The target is a DUF465 domain-containing protein from Motiliproteus, and the sequence used here may represent only one domain of it. Its binding site is a largely helical surface on which hydrophobic side chains lie among charged and polar ones. A 93-residue minibinder lays two helices against this surface.

Target sequence: MKTKKLLSKIRAFFDSDLRDVQRQTDSLREVLDKLKKKETVLKSRLENEHDPKARKKLEKKISLVHSQRKKGLDLLKSLHLSDSPERE

Starting binder: EEEEEEEEELEELREEKKALFEEFKEKEDEAKKLMKKISKADGGVRRELEKALRKTLKTLKKILKKLIKVLKKLKKQFRAFKREVKRDNKKEQ

A model of the two together, with the target as the first chain:
Amino acid sequence: MKTKKLLSKIRAFFDSDLRDVQRQTDSLREVLDKLKKKETVLKSRLENEHDPKARKKLEKKISLVHSQRKKGLDLLKSLHLSDSPERE
Amino acid sequence: EEEEEEEEELEELREEKKALFEEFKEKEDEAKKLMKKISKADGGVRRELEKALRKTLKTLKKILKKLIKVLKKLKKQFRAFKREVKRDNKKEQ
């Protein structure tokens, strides 16, 4: 009886941590969506930019955003629960 | 270069998280099996099974503490990433 309640409490804390991870994952997806849109806009600006100095500046920004997207995708893999079957 | 080092650190945290999830599930199943055996047992056998169950529950608590620590490290890296992205957006003007 007492040990069954203890197991239930341990499980509840475990599930609480998983829900927090899910919230972080959702927040990270929102950041990645914004970065994807930013990269698309920057690439469009580059297509219409003819000044060599301005083009180089845009290319540098695109590279930075792409690197940030790669970092964010790696974080998403580490936070994501897909490699752990749902217990619900 | 630096991305590769960060990627390796994240992979280590991901693997540790995966191992802890698997260990938690294994020990949780062990605890459930012990509870079933205890419900059918009496006397000294029951007492021994209850002792084993308490040990298993203690191990589950340890796994949970380790998992909380790993998740805190991942959350810290996510917060740092969000600050980096926000900082770079302001430089754009």
């Amino acid at each position: 009886m007492k040990t069954k309640k203890l197991l239930s409490k341990i499980r509840a804390f475990f599930d609480s941590d998983l829900r927090d991870v899910q919230r972080q994952t959702d927040s990270l997806r929102e950041v990645l969506d914004k970065l994807k849109k930013k990269e698309t806009v920057l690439k469009s600006r580059l297509e219409n930019e003819h000044d060599p100095k301005a083009r180089k500046k845009l290319e540098k920004k695109i590279s930075l955003v792409h690197s940030q997207r790669k970092k964010g995708l790696d974080l998403l893999k580490s936070l994501h629960l897909s490699d752990s079957p749902e217990r619900e | 270069e630096e991305e590769e080092e960060e990627e390796e650190e994240l992979e280590e945290l991901r693997e540790e998280k995966k191992a802890l999830f698997e260990e938690f599930k294994e020990k949780e199943d062990e605890a459930k099996k012990l509870m079933k055996k205890i419900s059918k047992a009496d006397g000294g056998v029951r007492r021994e099974l209850e002792k084993a169950l308490r040990k298993t529950l203690k191990t589950l608590k340890k796994i949970l503490k380790k998992l909380i620590k790993v998740l805190k490290k991942l959350k810290k890296q996510f917060r740092a990433f969000k600050r980096e992205v926000k900082r770079d957006n302001k430089k754009e003007q």

All structures here are predicted, and each outcome comes from comparing computed interfaces, not from measurement. Each design is built on and compared with the current lead, initially the starting binder.

## Design 1: F21I

F21I is predicted to improve binding. In the binder's first helix, F21 lies against target F14 and L18, whereas isoleucine here retains only F14. The smaller, branched side chain may fit this hydrophobic patch more comfortably, although the contacts alone do not explain the gain. This design becomes the current lead.

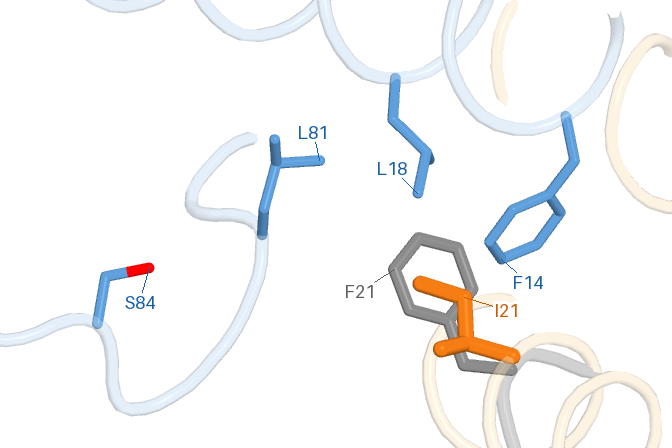
F21I near target F14, L18, L81 and S84, with the old side chain in gray, the new one in orange and target residues in blue. Throughout, dashed lines are the polar contacts of just the one model drawn; the description keeps to bonds found in a majority of the models.

## Design 2: R14I+K32Y

Predicted binding is weaker with R14I+K32Y, so neither mutation is kept. Binder R14 rests against target K77 and S78, despite sharing a positive charge with the lysine; isoleucine exchanges K77 for target L81. Y32 meets target L7 more fully than K32 does, while binder K17 loses its hydrogen bond to the target H80 backbone. The added hydrophobic contact apparently fails to offset the losses.

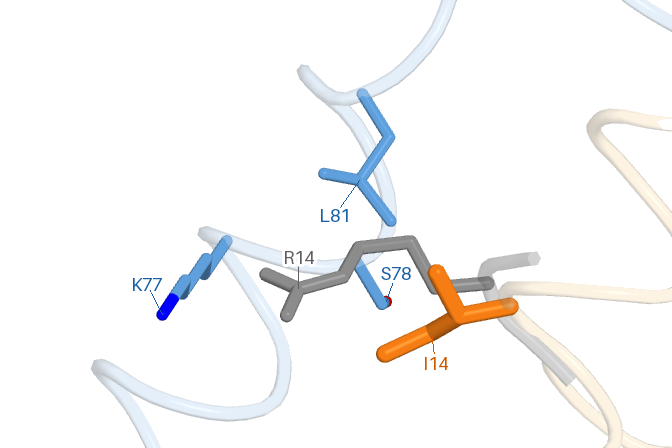
R14I beside target K77, S78 and L81.

## Design 3: E28Q

The calculation strongly disfavors E28Q, and it is dropped. Binder E28 lies along target R11 and forms a salt bridge with it. Glutamine, similar in size but uncharged, leaves R11 and merely grazes target P85. Binder I21 and A31 also lose their packing against target F14 and L7, suggesting that a partner for R11 helps seat the first helix.

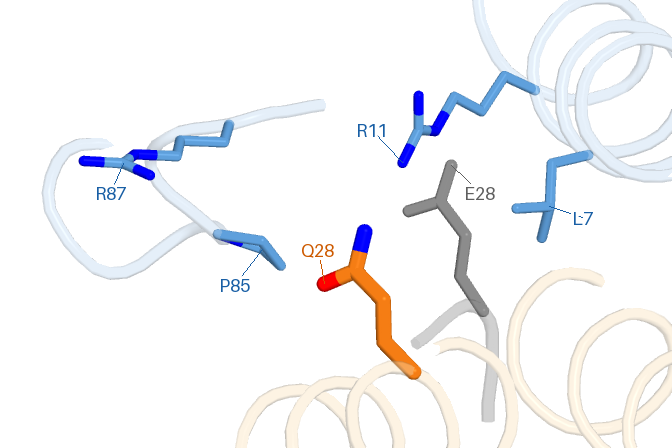
E28Q with target L7, R11, P85 and R87.

## Design 4: E6T+D88N+N89G+E92P

E6T+D88N+N89G+E92P leaves predicted binding about the same, and the current lead stands. The binder gives up salt bridges from E6 to target K71 and from E92 to target K38 and K61. Hydrogen bonds from D88 to target Q68 and from N89 to target K38 also disappear. These polar contacts near the binder's termini seem to contribute little, perhaps because water competes for them.

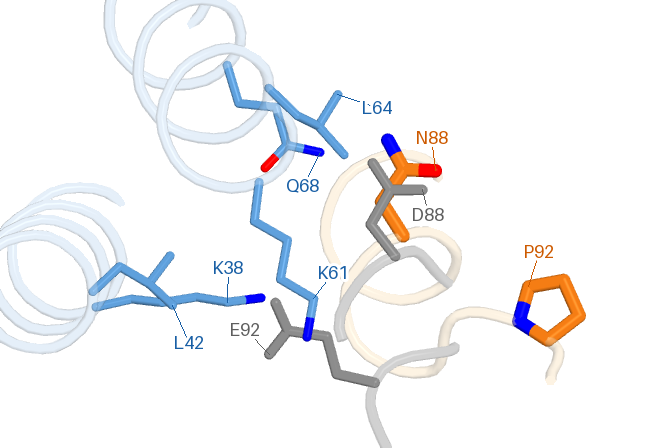
D88N and E92P with target K38, L42, K61, L64 and Q68.

## Design 5: K32M+L57E+D88F+E92A

K32M+L57E+D88F+E92A is predicted to impair binding severely and is set aside. In the second helix, L57 nestles against target T3, L6 and L7; glutamate hydrogen-bonds to T3 but loses L7. M32 still only brushes that leucine, F88 lies against target L64, V65 and Q68, and A92 cannot form salt bridges. Placing a charge beside the target's leucines is a plausible cost, though L57E is not tested alone.

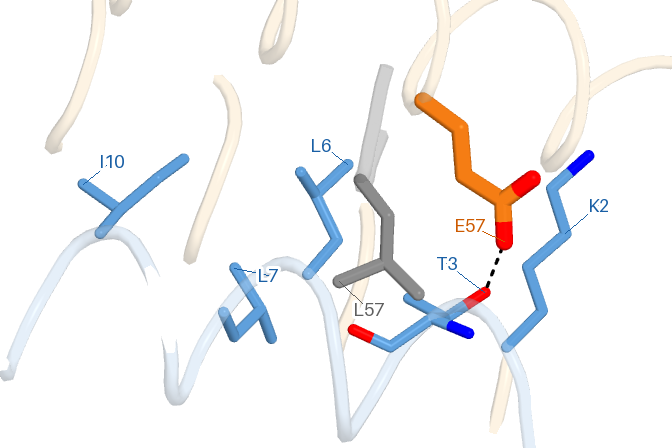
L57E among target K2, T3, L6, L7 and I10.

## Design 6: F78H

With F78H, predicted binding is essentially unchanged. In the second helix, F78 contacts target Q24, S27 and L28. Histidine keeps Q24 and L28, adds a hydrogen bond to Q24 and reaches target L75 and L79. A more polar ring thus appears acceptable here, but the current lead retains phenylalanine.

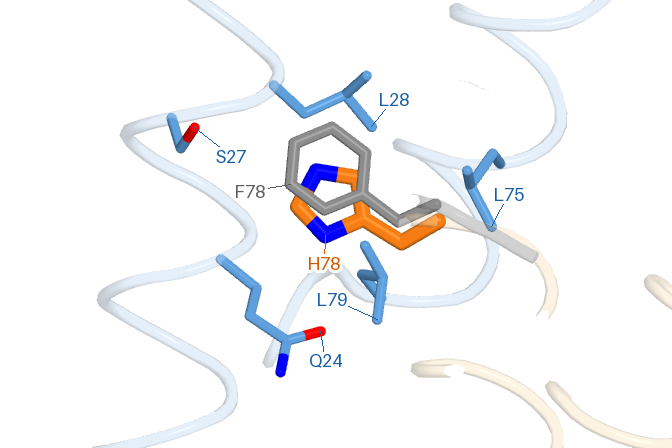
F78H with target Q24, S27, L28, L75 and L79.

## Design 7: F24Y+L53Y+K61D+N89D

F24Y+L53Y+K61D+N89D is heavily disfavored by the calculation and is not carried forward. In the current lead, F24 sits against target I10, R11 and F14, and L53 against target T3. Binder K61 touches target L6 and I10, and N89 hydrogen-bonds to target K38. The variant cannot be placed reliably on the target, so its contacts are unknown and no single mutation can be blamed.

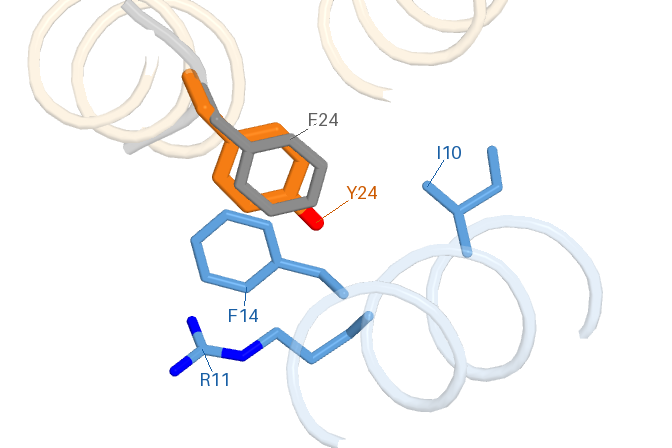
F24Y near target I10, R11 and F14, with the variant superimposed on the earlier design's pose.

## Design 8: K18I+K32D

Predicted binding is stronger with K18I+K32D, and both mutations enter the current lead. Binder position 18 has no stable target contact before or after. K32 only skims target L7, whereas aspartate forms a salt bridge with target R11. Reversing the charge one helical turn from binder E28 plausibly suits that arginine, although an indirect contribution from K18I cannot be excluded.

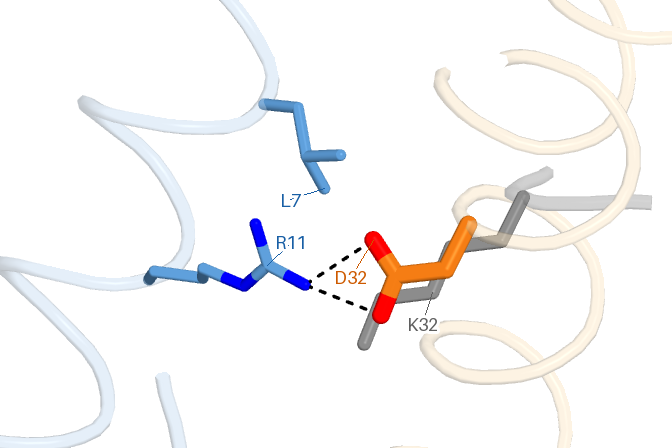
K32D beside target L7 and R11.

## Design 9: I21M+L71Y+K75R+F78R

I21M+L71Y+K75R+F78R makes predicted binding much weaker and is discarded. M21 preserves the contact with target F14, but in the second helix Y71 loses target V21, and R75 loses the lysine's salt bridge to target D20 and its packing against Q24. R78 also leaves Q24 and places a charge among target L28, L75 and L79. Any of these second-helix changes could be costly.

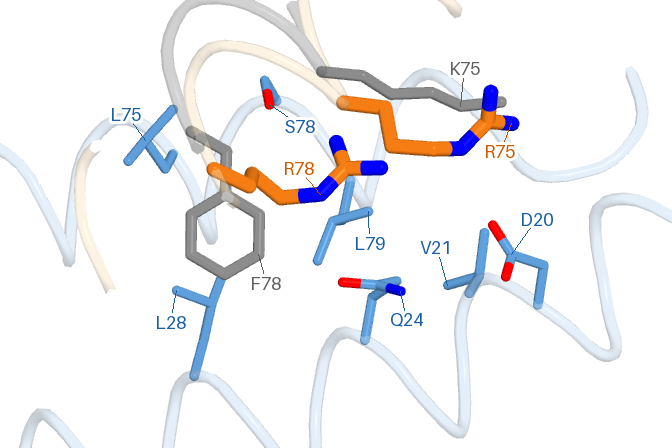
F78R and K75R with target D20, V21, Q24, L28, L75, S78 and L79.

## Design 10: L71M+L74M+V85N+N89Q

L71M+L74M+V85N+N89Q is predicted to impair binding greatly, leaving the current lead in place. M71 keeps target V21 but loses D17, M74 loosens the contact with target S78, and Q89 lacks the hydrogen bond to target K38. N85 still meets target L35, now presenting a polar amide to a hydrophobic side chain. The outcome may reflect poorer fit at several points along the second helix.

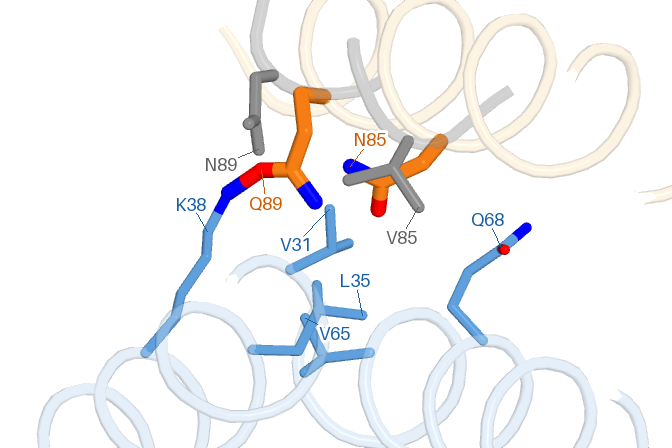
V85N and N89Q with target V31, L35, K38, V65 and Q68.

## Design 11: L20Y+E28S+I68T+K90L

The calculation favors L20Y+E28S+I68T+K90L, which becomes the current lead. Binder positions 20 and 90 have no persistent target contact in either form. Where I68 scarcely reaches target D17, threonine hydrogen-bonds to it. S28 gives up the glutamate's salt bridges to target R11 and R87 but hydrogen-bonds to R11.

The contrast with E28Q may arise because serine stays engaged with R11, and because binder D32 now supplies a negative charge. Which mutation produces the gain is unresolved.

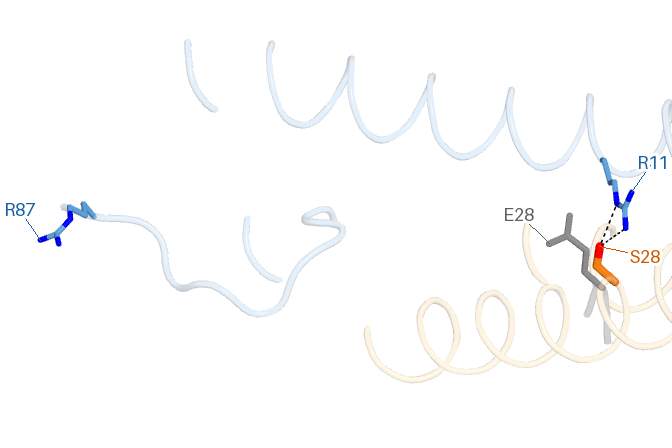
E28S with target R11 and R87.

## Design 12: L71M+F81K

Predicted binding is far weaker with L71M+F81K, and the pair is rejected. In the second helix, F81 fills a site lined by target L28, Q68, K71, G72 and L75. Lysine retains packing only with L75 and brings its positive charge near target K71, which loses its salt bridge to binder E84. M71 again loses target D17. Removing the ring is a likely cause, but L71M also occurs in the strongly disfavored design 10 and may share responsibility.

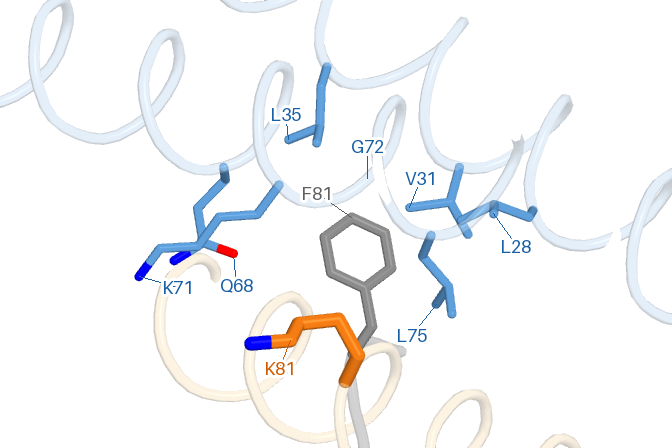
F81K among target L28, V31, L35, Q68, K71, G72 and L75.

## Design 13: A31G+L53K+L64F+Q77N

A31G+L53K+L64F+Q77N is strongly disfavored by the calculation and is not retained. Binder L64 lies against target F13 and F14, whereas phenylalanine meets K9, I10 and F13. G31 largely withdraws from target L7, and binder positions 53 and 77 remain marginal. The whole binder shifts, taking its L10 away from target D74 and L75. Extra bulk at position 64 or a helix-destabilizing glycine could underlie the movement.

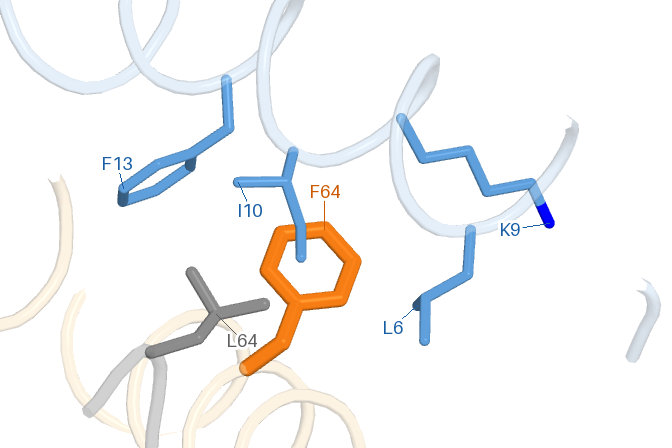
L64F near target L6, K9, I10 and F13, with the old binder superimposed on the new pose.

## Design 14: E7Q+E92D

E7Q+E92D has no appreciable effect on predicted binding, so the current lead is unchanged. Q7 replaces a like-charge approach to target D74 with a hydrogen bond, while the shorter D92 loses the salt bridge to target K38 and contact with target K61. The effects may cancel, or both may be small, as design 4 suggests for position 92.

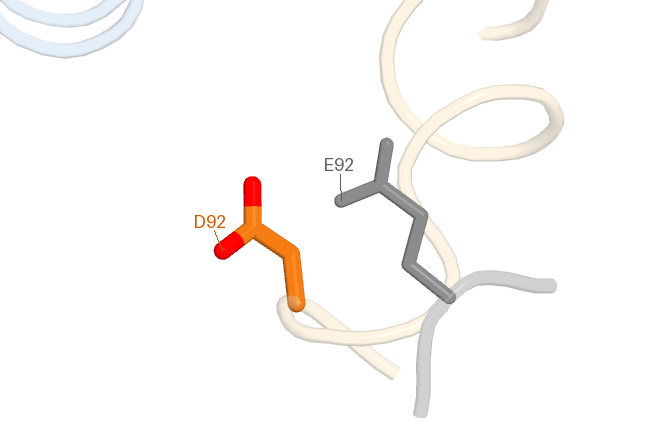
E92D, with the old binder superimposed on the new pose and no target residue near enough to draw.

## Design 15: K55A

The calculation is indifferent to K55A, which is not adopted. Neither lysine nor alanine at this second-helix position makes lasting contact with the target. Both are comfortable in a helix, which may explain why the exchange is tolerated.

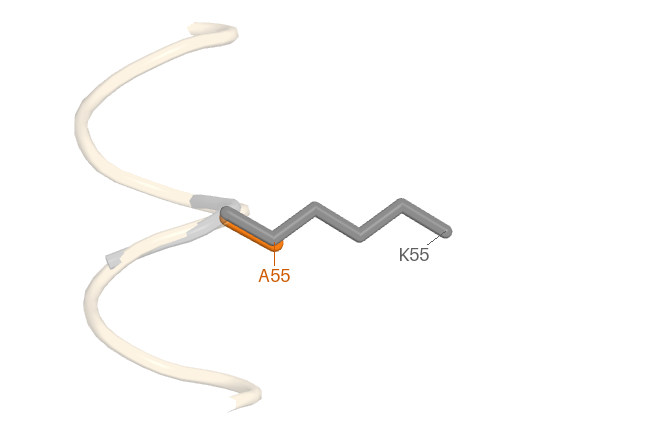
K55A, with no target residue close enough to be shown.

## Design 16: K17F+F78Q

K17F+F78Q is predicted to impair binding and is not kept. Binder K17 hydrogen-bonds to the backbone of target S78, L79 and H80, where a helix gives way to a loop. A phenylalanine side chain cannot donate such bonds, and instead contacts target L18, V21 and L81. Q78 hydrogen-bonds to the target Q24 backbone but loses S27 and L75. The binder also shifts position, making the two effects hard to separate.

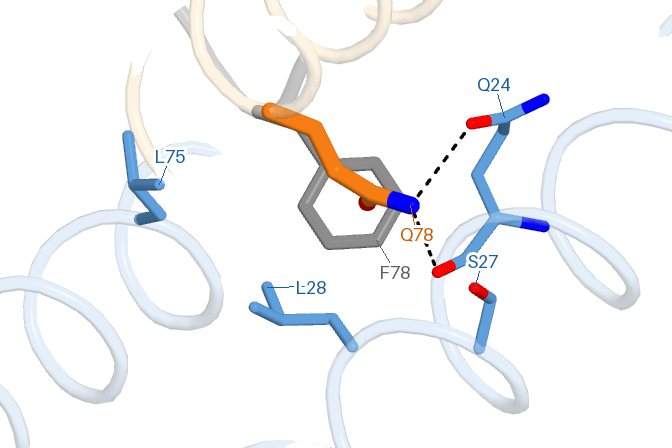
F78Q with target Q24, S27, L28 and L75.

## The resulting interface

Design 11 is the best overall, with much stronger predicted binding than the starting binder. It carries K18I+L20Y+F21I+E28S+K32D+I68T+K90L.

Final binder: EEEEEEEEELEELREEKIAYIEEFKEKSDEADKLMKKISKADGGVRRELEKALRKTLKTLKKILKKLTKVLKKLKKQFRAFKREVKRDNLKEQ

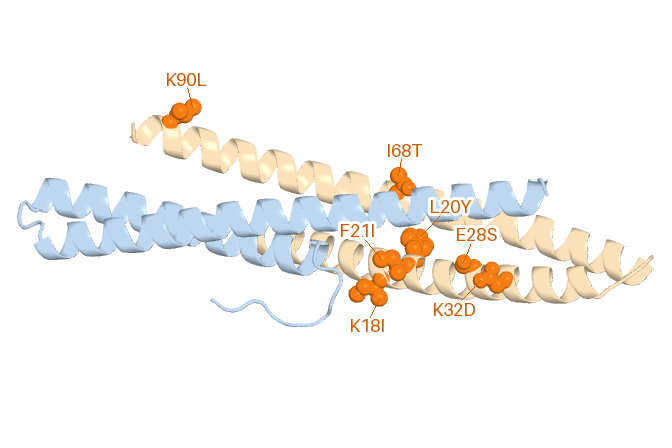
The final complex, with the target in pale blue, the binder in pale orange and side chains that differ from the start as orange spheres.

The predictions favor a hydrophobic face spanning both binder helices. I21, F24, A31, M35, L57, L64 and L67 cover the target surface around L7, I10 and F14, while binder L71, L74, F78, F81 and V85 extend the interface across target V21, L28, L35 and L75. Isoleucine is preferred to phenylalanine at position 21, and either phenylalanine or histidine serves at 78. Support for a ring at 81 and aliphatic side chains at 57, 64, 71 and 85 is less direct, since it comes from combined mutations.

Around this face, the favored designs offer complementary polar groups: an acid near target R11, a hydrogen-bonding or acidic partner for that arginine at binder position 28, and lysines at 17 and 75 for the target's S78–H80 backbone and D20, respectively. A hydroxyl at binder position 68 may help by engaging target D17. The salt bridges from binder positions 6 and 92 appear dispensable. The predictions argue against leaving target R11 without a partner, and against combinations that put charges into the hydrophobic face or enlarge its closely fitted side chains.